Scientist: The target is a MarR family winged helix-turn-helix transcriptional regulator from Rhizobiaceae.

Target sequence: MPRQQTKTPRPSGMSARRIWANAAVRCRPSPQPAPVTKINAALKSHELTGEQAVVLETIAALDSPRVTDLRVALGLDPSTVSANLKPLLKRQFVVITEDVSNRRVRRVKLTGEGEMRLQWSRKILTTMDEAIKQKLAAHGVLEDVVAALRLLSRP

Starting minibinder sequence: SIDEIIDELIELLENDNEEEFKKLARKSYRRFGEFMIIQILARIVEALDNGDQEKFERYFDLLEKYTEEARKVEEEEEEEEEQ

Colleague: Every structure, gain, loss and neutral result here is a computational estimate, not a measurement.

Scientist: What does Phe35→Met + Leu48→Val + Asp49→Glu do to the binder?

Colleague: It ranks far below the start, which remains our reference, the design each step builds on. Originally, Phe35 meets target Gly50, Ala53 and Leu125, Leu48 meets target Trp20 and His139, and Asp49 pairs with target Lys135. The variant has no reliable pose, so the culprit is unclear.

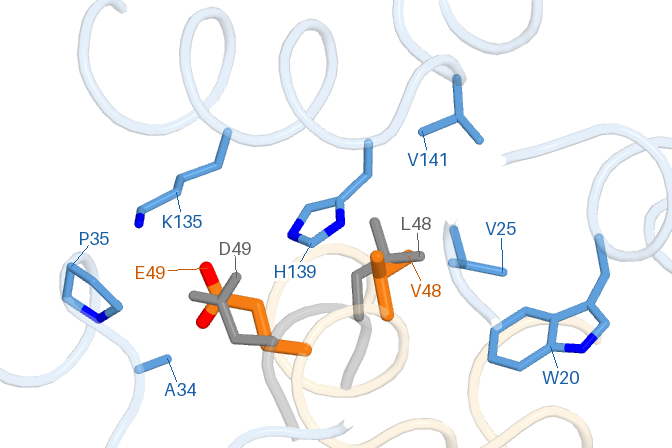
Asp49→Glu and Leu48→Val near target Trp20, Lys135 and His139, with old side chains gray, new ones orange and target residues blue. These views use one predicted model apiece and draw its polar contacts as dashes; the text goes by what most predictions agree on, which may be fewer bonds.

Scientist: And Asp49→Ser + Asp61→Tyr + Glu68→Asn?

Colleague: That is expected to reduce affinity. Short, neutral serine loses the salt bridge to target Lys135 and the hydrogen bond to target His139. This seems the likeliest cause, since the other two positions only graze the target.

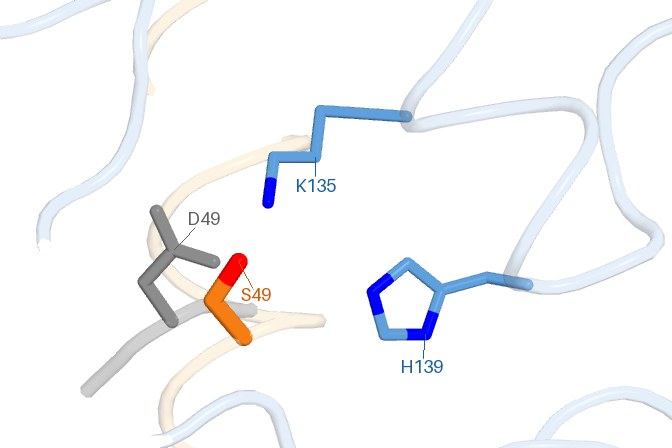
Asp49→Ser beside target Lys135 and His139.

Scientist: How about Arg31→Glu + Val45→Pro + Glu78→Asp?

Colleague: It ranks far worse, with no dependable placement. Arg31 pairs with target Glu51, which glutamate would repel. Val45 nestles against target Val36, Ile132, Lys135 and Leu136, and proline could disrupt its helix. Either might explain the drop.

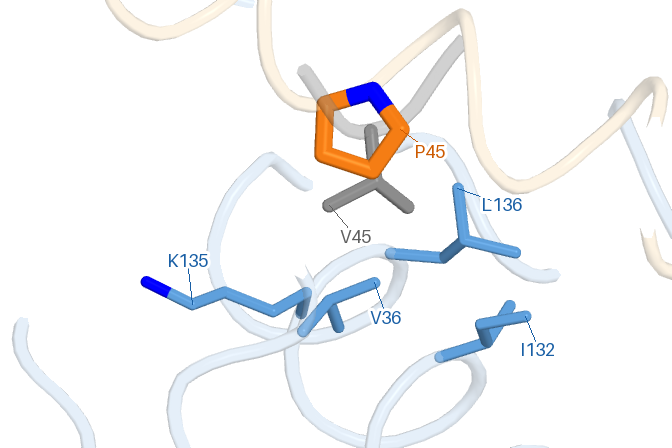
Val45→Pro overlaid on the reference pose, with target Val36, Ile132, Lys135 and Leu136.

Scientist: What follows from Asp3→Glu + Thr67→Ala + Glu78→Lys?

Colleague: It ranks about level, so the reference stays. Position 3 loses its salt bridge to target Lys44, and position 67 its hydrogen bond to the target's Ala148 backbone. Both look dispensable, although a new bridge from binder Glu57 to target Arg17 may compensate.

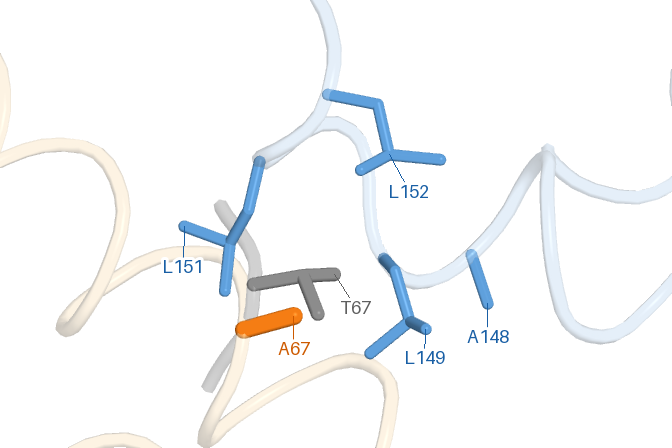
Thr67→Ala near target Ala148, Leu149 and Leu152.

Scientist: And Leu48→Gly + Phe56→Leu?

Colleague: That scores far below the reference and cannot be placed reliably. Both original residues lean on target Trp20, with Phe56 also covering target Ala16 and Ile19. Shrinking them probably strips this hydrophobic patch, and glycine may loosen the helix.

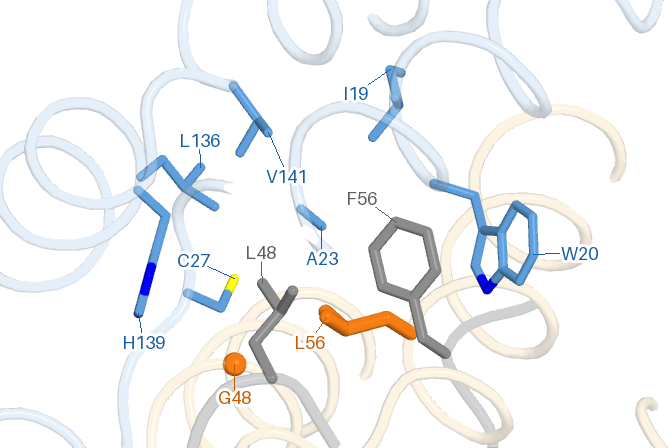
Leu48→Gly and Phe56→Leu with target Ile19, Trp20 and His139.

Scientist: What about Thr67→Ala + Arg71→Tyr + Glu77→Ile?

Colleague: This ranks higher and becomes the reference. Ile77 reaches target Arg10, where glutamate had no steady partner. Tyr71 keeps contact with target Leu151, while Ala67 only brushes the surface. The pose shifts, bringing binder Ile37 onto target Leu149, and binder Leu41 replaces Leu48 and Gln53 against target Trp20. No single change can take the credit.

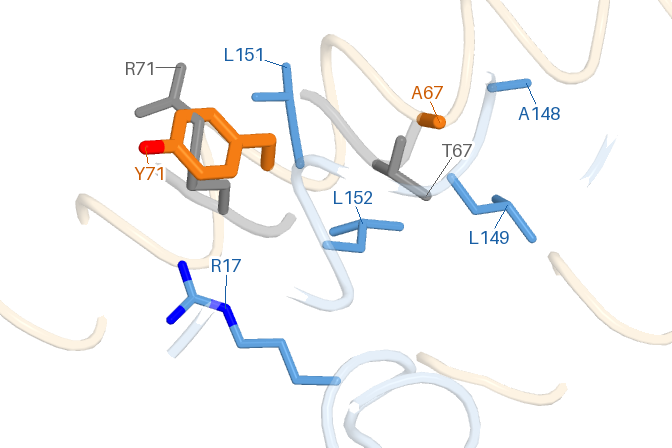
Arg71→Tyr and Thr67→Ala near target Ala148, Leu149, Leu151 and Leu152.

Scientist: How does Phe35→Leu + Glu81→Leu fare?

Colleague: It is expected to enhance affinity, and both changes carry forward. Leu35 keeps target Gly50, Val54 and Leu125 while trading Ala53 for Ile39, and Leu81 finds target Val72. The binder shifts again, and the new hydrophobic contacts may outweigh the lost polar links to target Asn40 and Lys44.

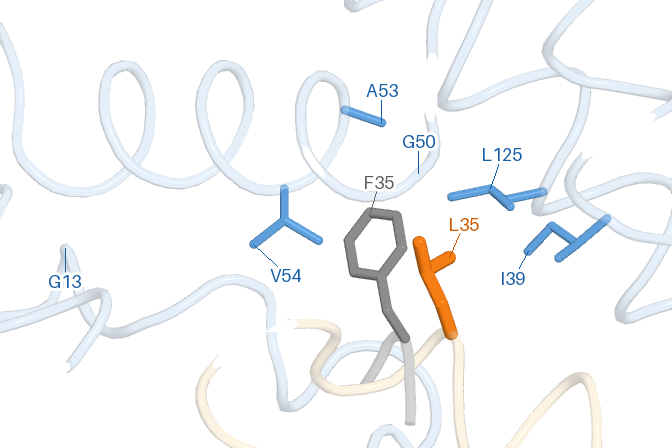
Phe35→Leu among target Ile39, Gly50, Val54 and Leu125.

Scientist: And Asp3→Trp + Arg31→Glu + Phe60→Ala?

Colleague: It ranks far lower, without a trustworthy pose. Reversing the charge at 31 again threatens the pairing with target Glu51, while alanine removes the ring resting on target Asp144, Val145 and Ala148. Both could contribute.

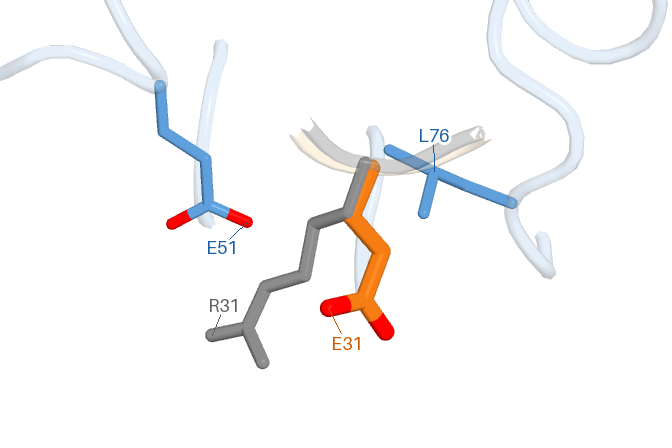
Arg31→Glu overlaid on the reference pose, with target Glu51 and Leu76.

Scientist: What does Asp3→Asn + Glu82→Ile do?

Colleague: It ranks worse. Neither position holds a steady target contact before or after, so the contacts don't explain it.

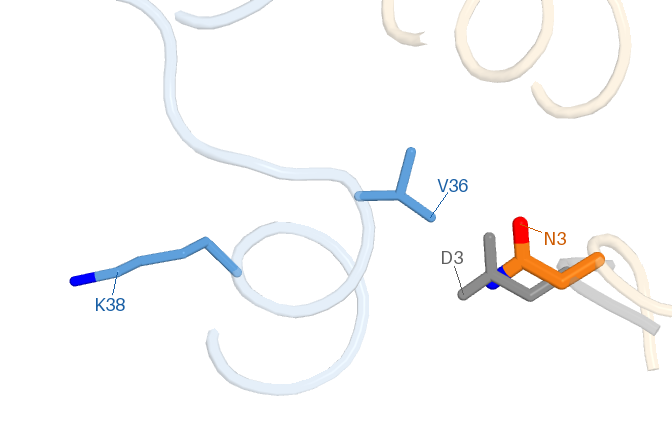
Asp3→Asn with target Val36 and Lys38.

Scientist: How about Arg30→Met + Leu35→Phe + Leu48→Asn?

Colleague: That is expected to reduce affinity sharply, and the pose becomes uncertain. In the reference, Arg30 touches target Gly75 and Leu48 touches target His139. Phenylalanine at 35 is tolerated in earlier designs, so I suspect the other changes, particularly polar asparagine at a packing position.

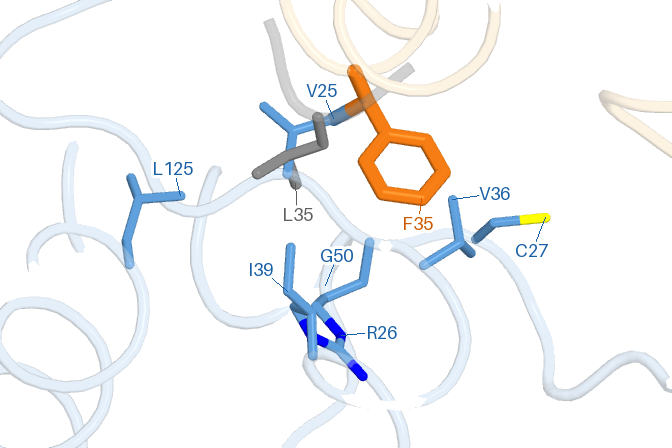
Leu35→Phe with target Ile39, Gly50 and Leu125.

Scientist: And Phe32→Gln + Ala42→Gly + Ala67→Leu?

Colleague: It scores far below the reference. Leu67 gains packing against target Ala148, Leu149 and Leu152, but the binder moves. Gln32 only skims target Glu51, and binder Arg31 loses its bridge there. The missing ring, a more flexible helix or crowding at 67 could each be responsible.

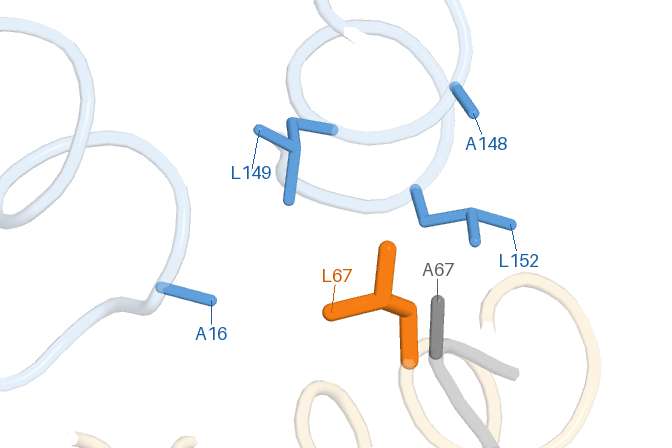
Ala67→Leu beside target Ala148, Leu149 and Leu152.

Scientist: What happens with Glu34→Asn + Phe56→Thr + Glu74→Leu?

Colleague: This step ranks lower. As the pose shifts, position 34 lets go of target Arg17 and Ile19, position 74 loses its salt bridge to target Arg18, and Thr56 finds no steady partner. Easing the repulsion between binder Glu34 and target Asp129 apparently doesn't make up for that.

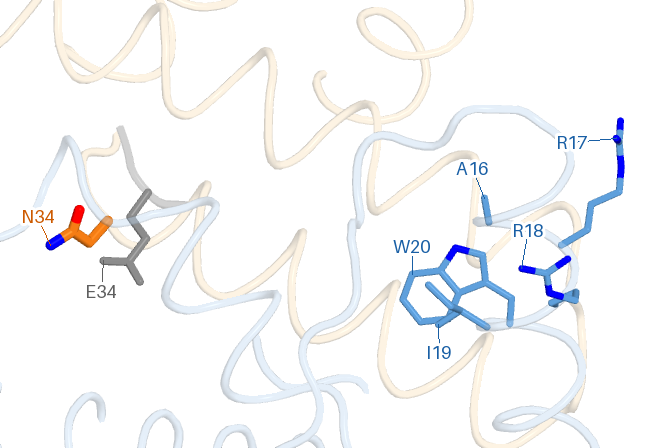
Glu34→Asn near target Arg17, Arg18 and Ile19.

Scientist: And Ile38→Glu + Glu64→Gln + Glu78→Arg?

Colleague: It ranks worse, plausibly through charge repulsion. Glu38 sits against target Asp129. Arg78 gives up a salt bridge to target Arg18 and lies near target Arg10 and Arg17.

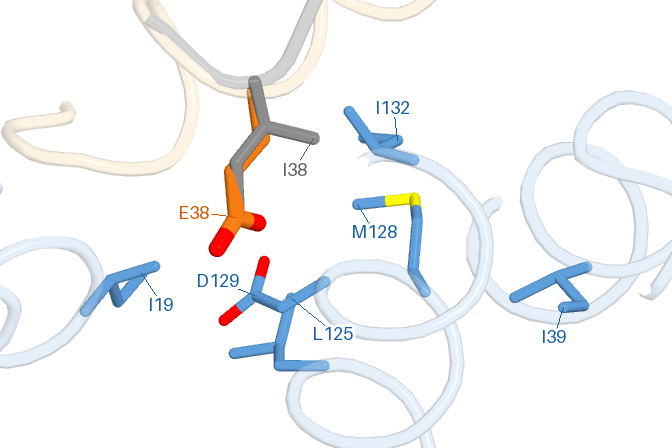
Ile38→Glu with target Leu125, Met128, Asp129 and Ile132.

Scientist: What about Ile38→Arg + Ala70→Leu + Glu74→Lys?

Colleague: This scores above the reference and replaces it. Where isoleucine made only glancing contacts, Arg38 lies along target Leu125 and forms a salt bridge with target Asp129. Its long chain and positive tip seem to suit that mixed surface. Leu70 meets target Leu152 more fully, although Lys74 loses the bridge to target Arg18. The pose also shifts, returning binder Leu48 and Gln53 to target Trp20, so the gain belongs to the combination.

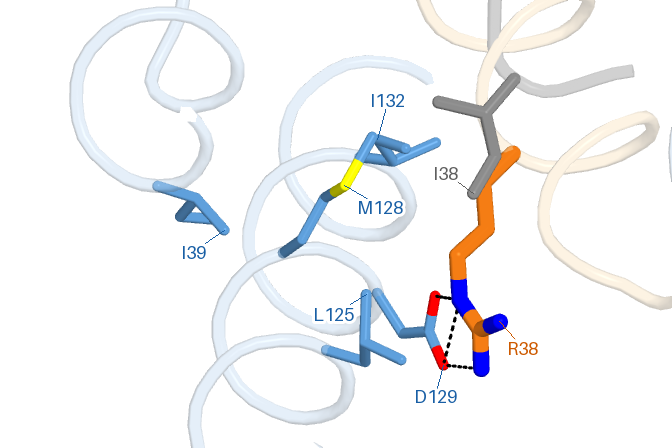
Ile38→Arg with target Leu125, Met128, Asp129 and Ile132.

Scientist: How does Asp3→Glu + Tyr71→Arg + Val73→Ala do?

Colleague: It is expected to reduce affinity. Only position 71 touches the target, trading target Arg154 for Leu151. Binder Ile77 and Glu80 also lose target Ala73 and Val72, so tyrosine may help seat this end of the helix.

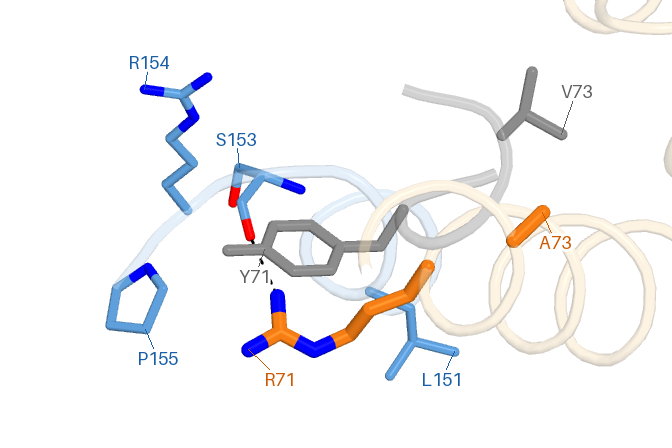
Tyr71→Arg and Val73→Ala with target Leu151 and Arg154.

Scientist: And Phe60→Thr + Glu64→Asp + Glu80→Gln?

Colleague: That ranks lower. Phe60 spans target Ala16, Ile19, Asp144 and Val145, whereas threonine reaches only Ala16. Asp64 loses faint contacts, and Gln80 stays on target Val72. The missing ring is the likeliest cause, consistent with the earlier step containing Phe60→Ala.

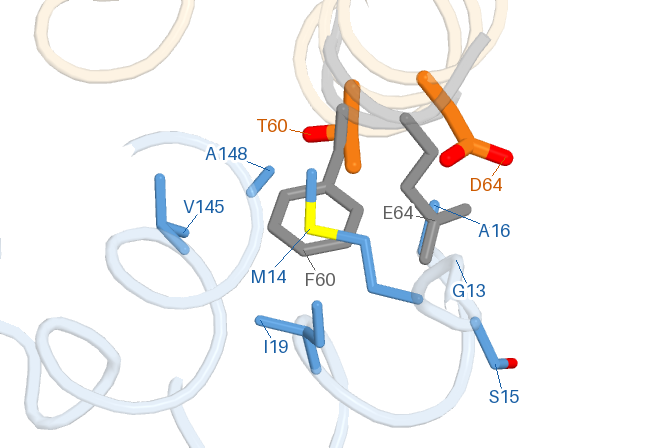
Phe60→Thr and Glu64→Asp near target Ala16, Ile19, Val145 and Ala148.

Scientist: Which design is best overall?

Colleague: The one carrying Phe35→Leu + Ile38→Arg + Thr67→Ala + Ala70→Leu + Arg71→Tyr + Glu74→Lys + Glu77→Ile + Glu81→Leu. It ranks far higher than the start, with a confidently predicted interface.

Final sequence: SIDEIIDELIELLENDNEEEFKKLARKSYRRFGELMIRQILARIVEALDNGDQEKFERYFDLLEKYAEELYKVKEEIEEELEQ

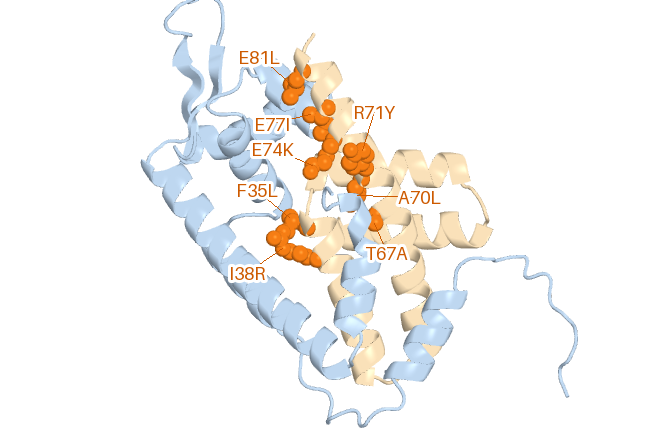
The final complex, with the target pale blue, the binder pale orange and side chains differing from the start as orange spheres.

Scientist: So what does this target want from a binder?

Colleague: The predictions favor a broad hydrophobic face on the binder's third and fourth helices. That means aliphatic Leu35 against target Val54 and Leu125, Val45 against target Leu136, Leu48 and aromatic Phe56 around target Trp20, and a ring at 60 spanning target Ile19 and Val145. Further along, small Ala67 and larger Leu70 meet target Leu149 and Leu152, while Tyr71, Ile77 and Leu81 reach target Arg154, Ala73 and Val72.

They also favor complementary charges: arginines at 31 and 38 for target Glu51 and Asp129, and aspartate at 49 for target Lys135. Because the changes come in groups, these individual preferences are inferences. The predictions argue against acids at 31 or 38, proline or glycine within the third helix, and smaller or more polar replacements at 32, 48, 56 and 60.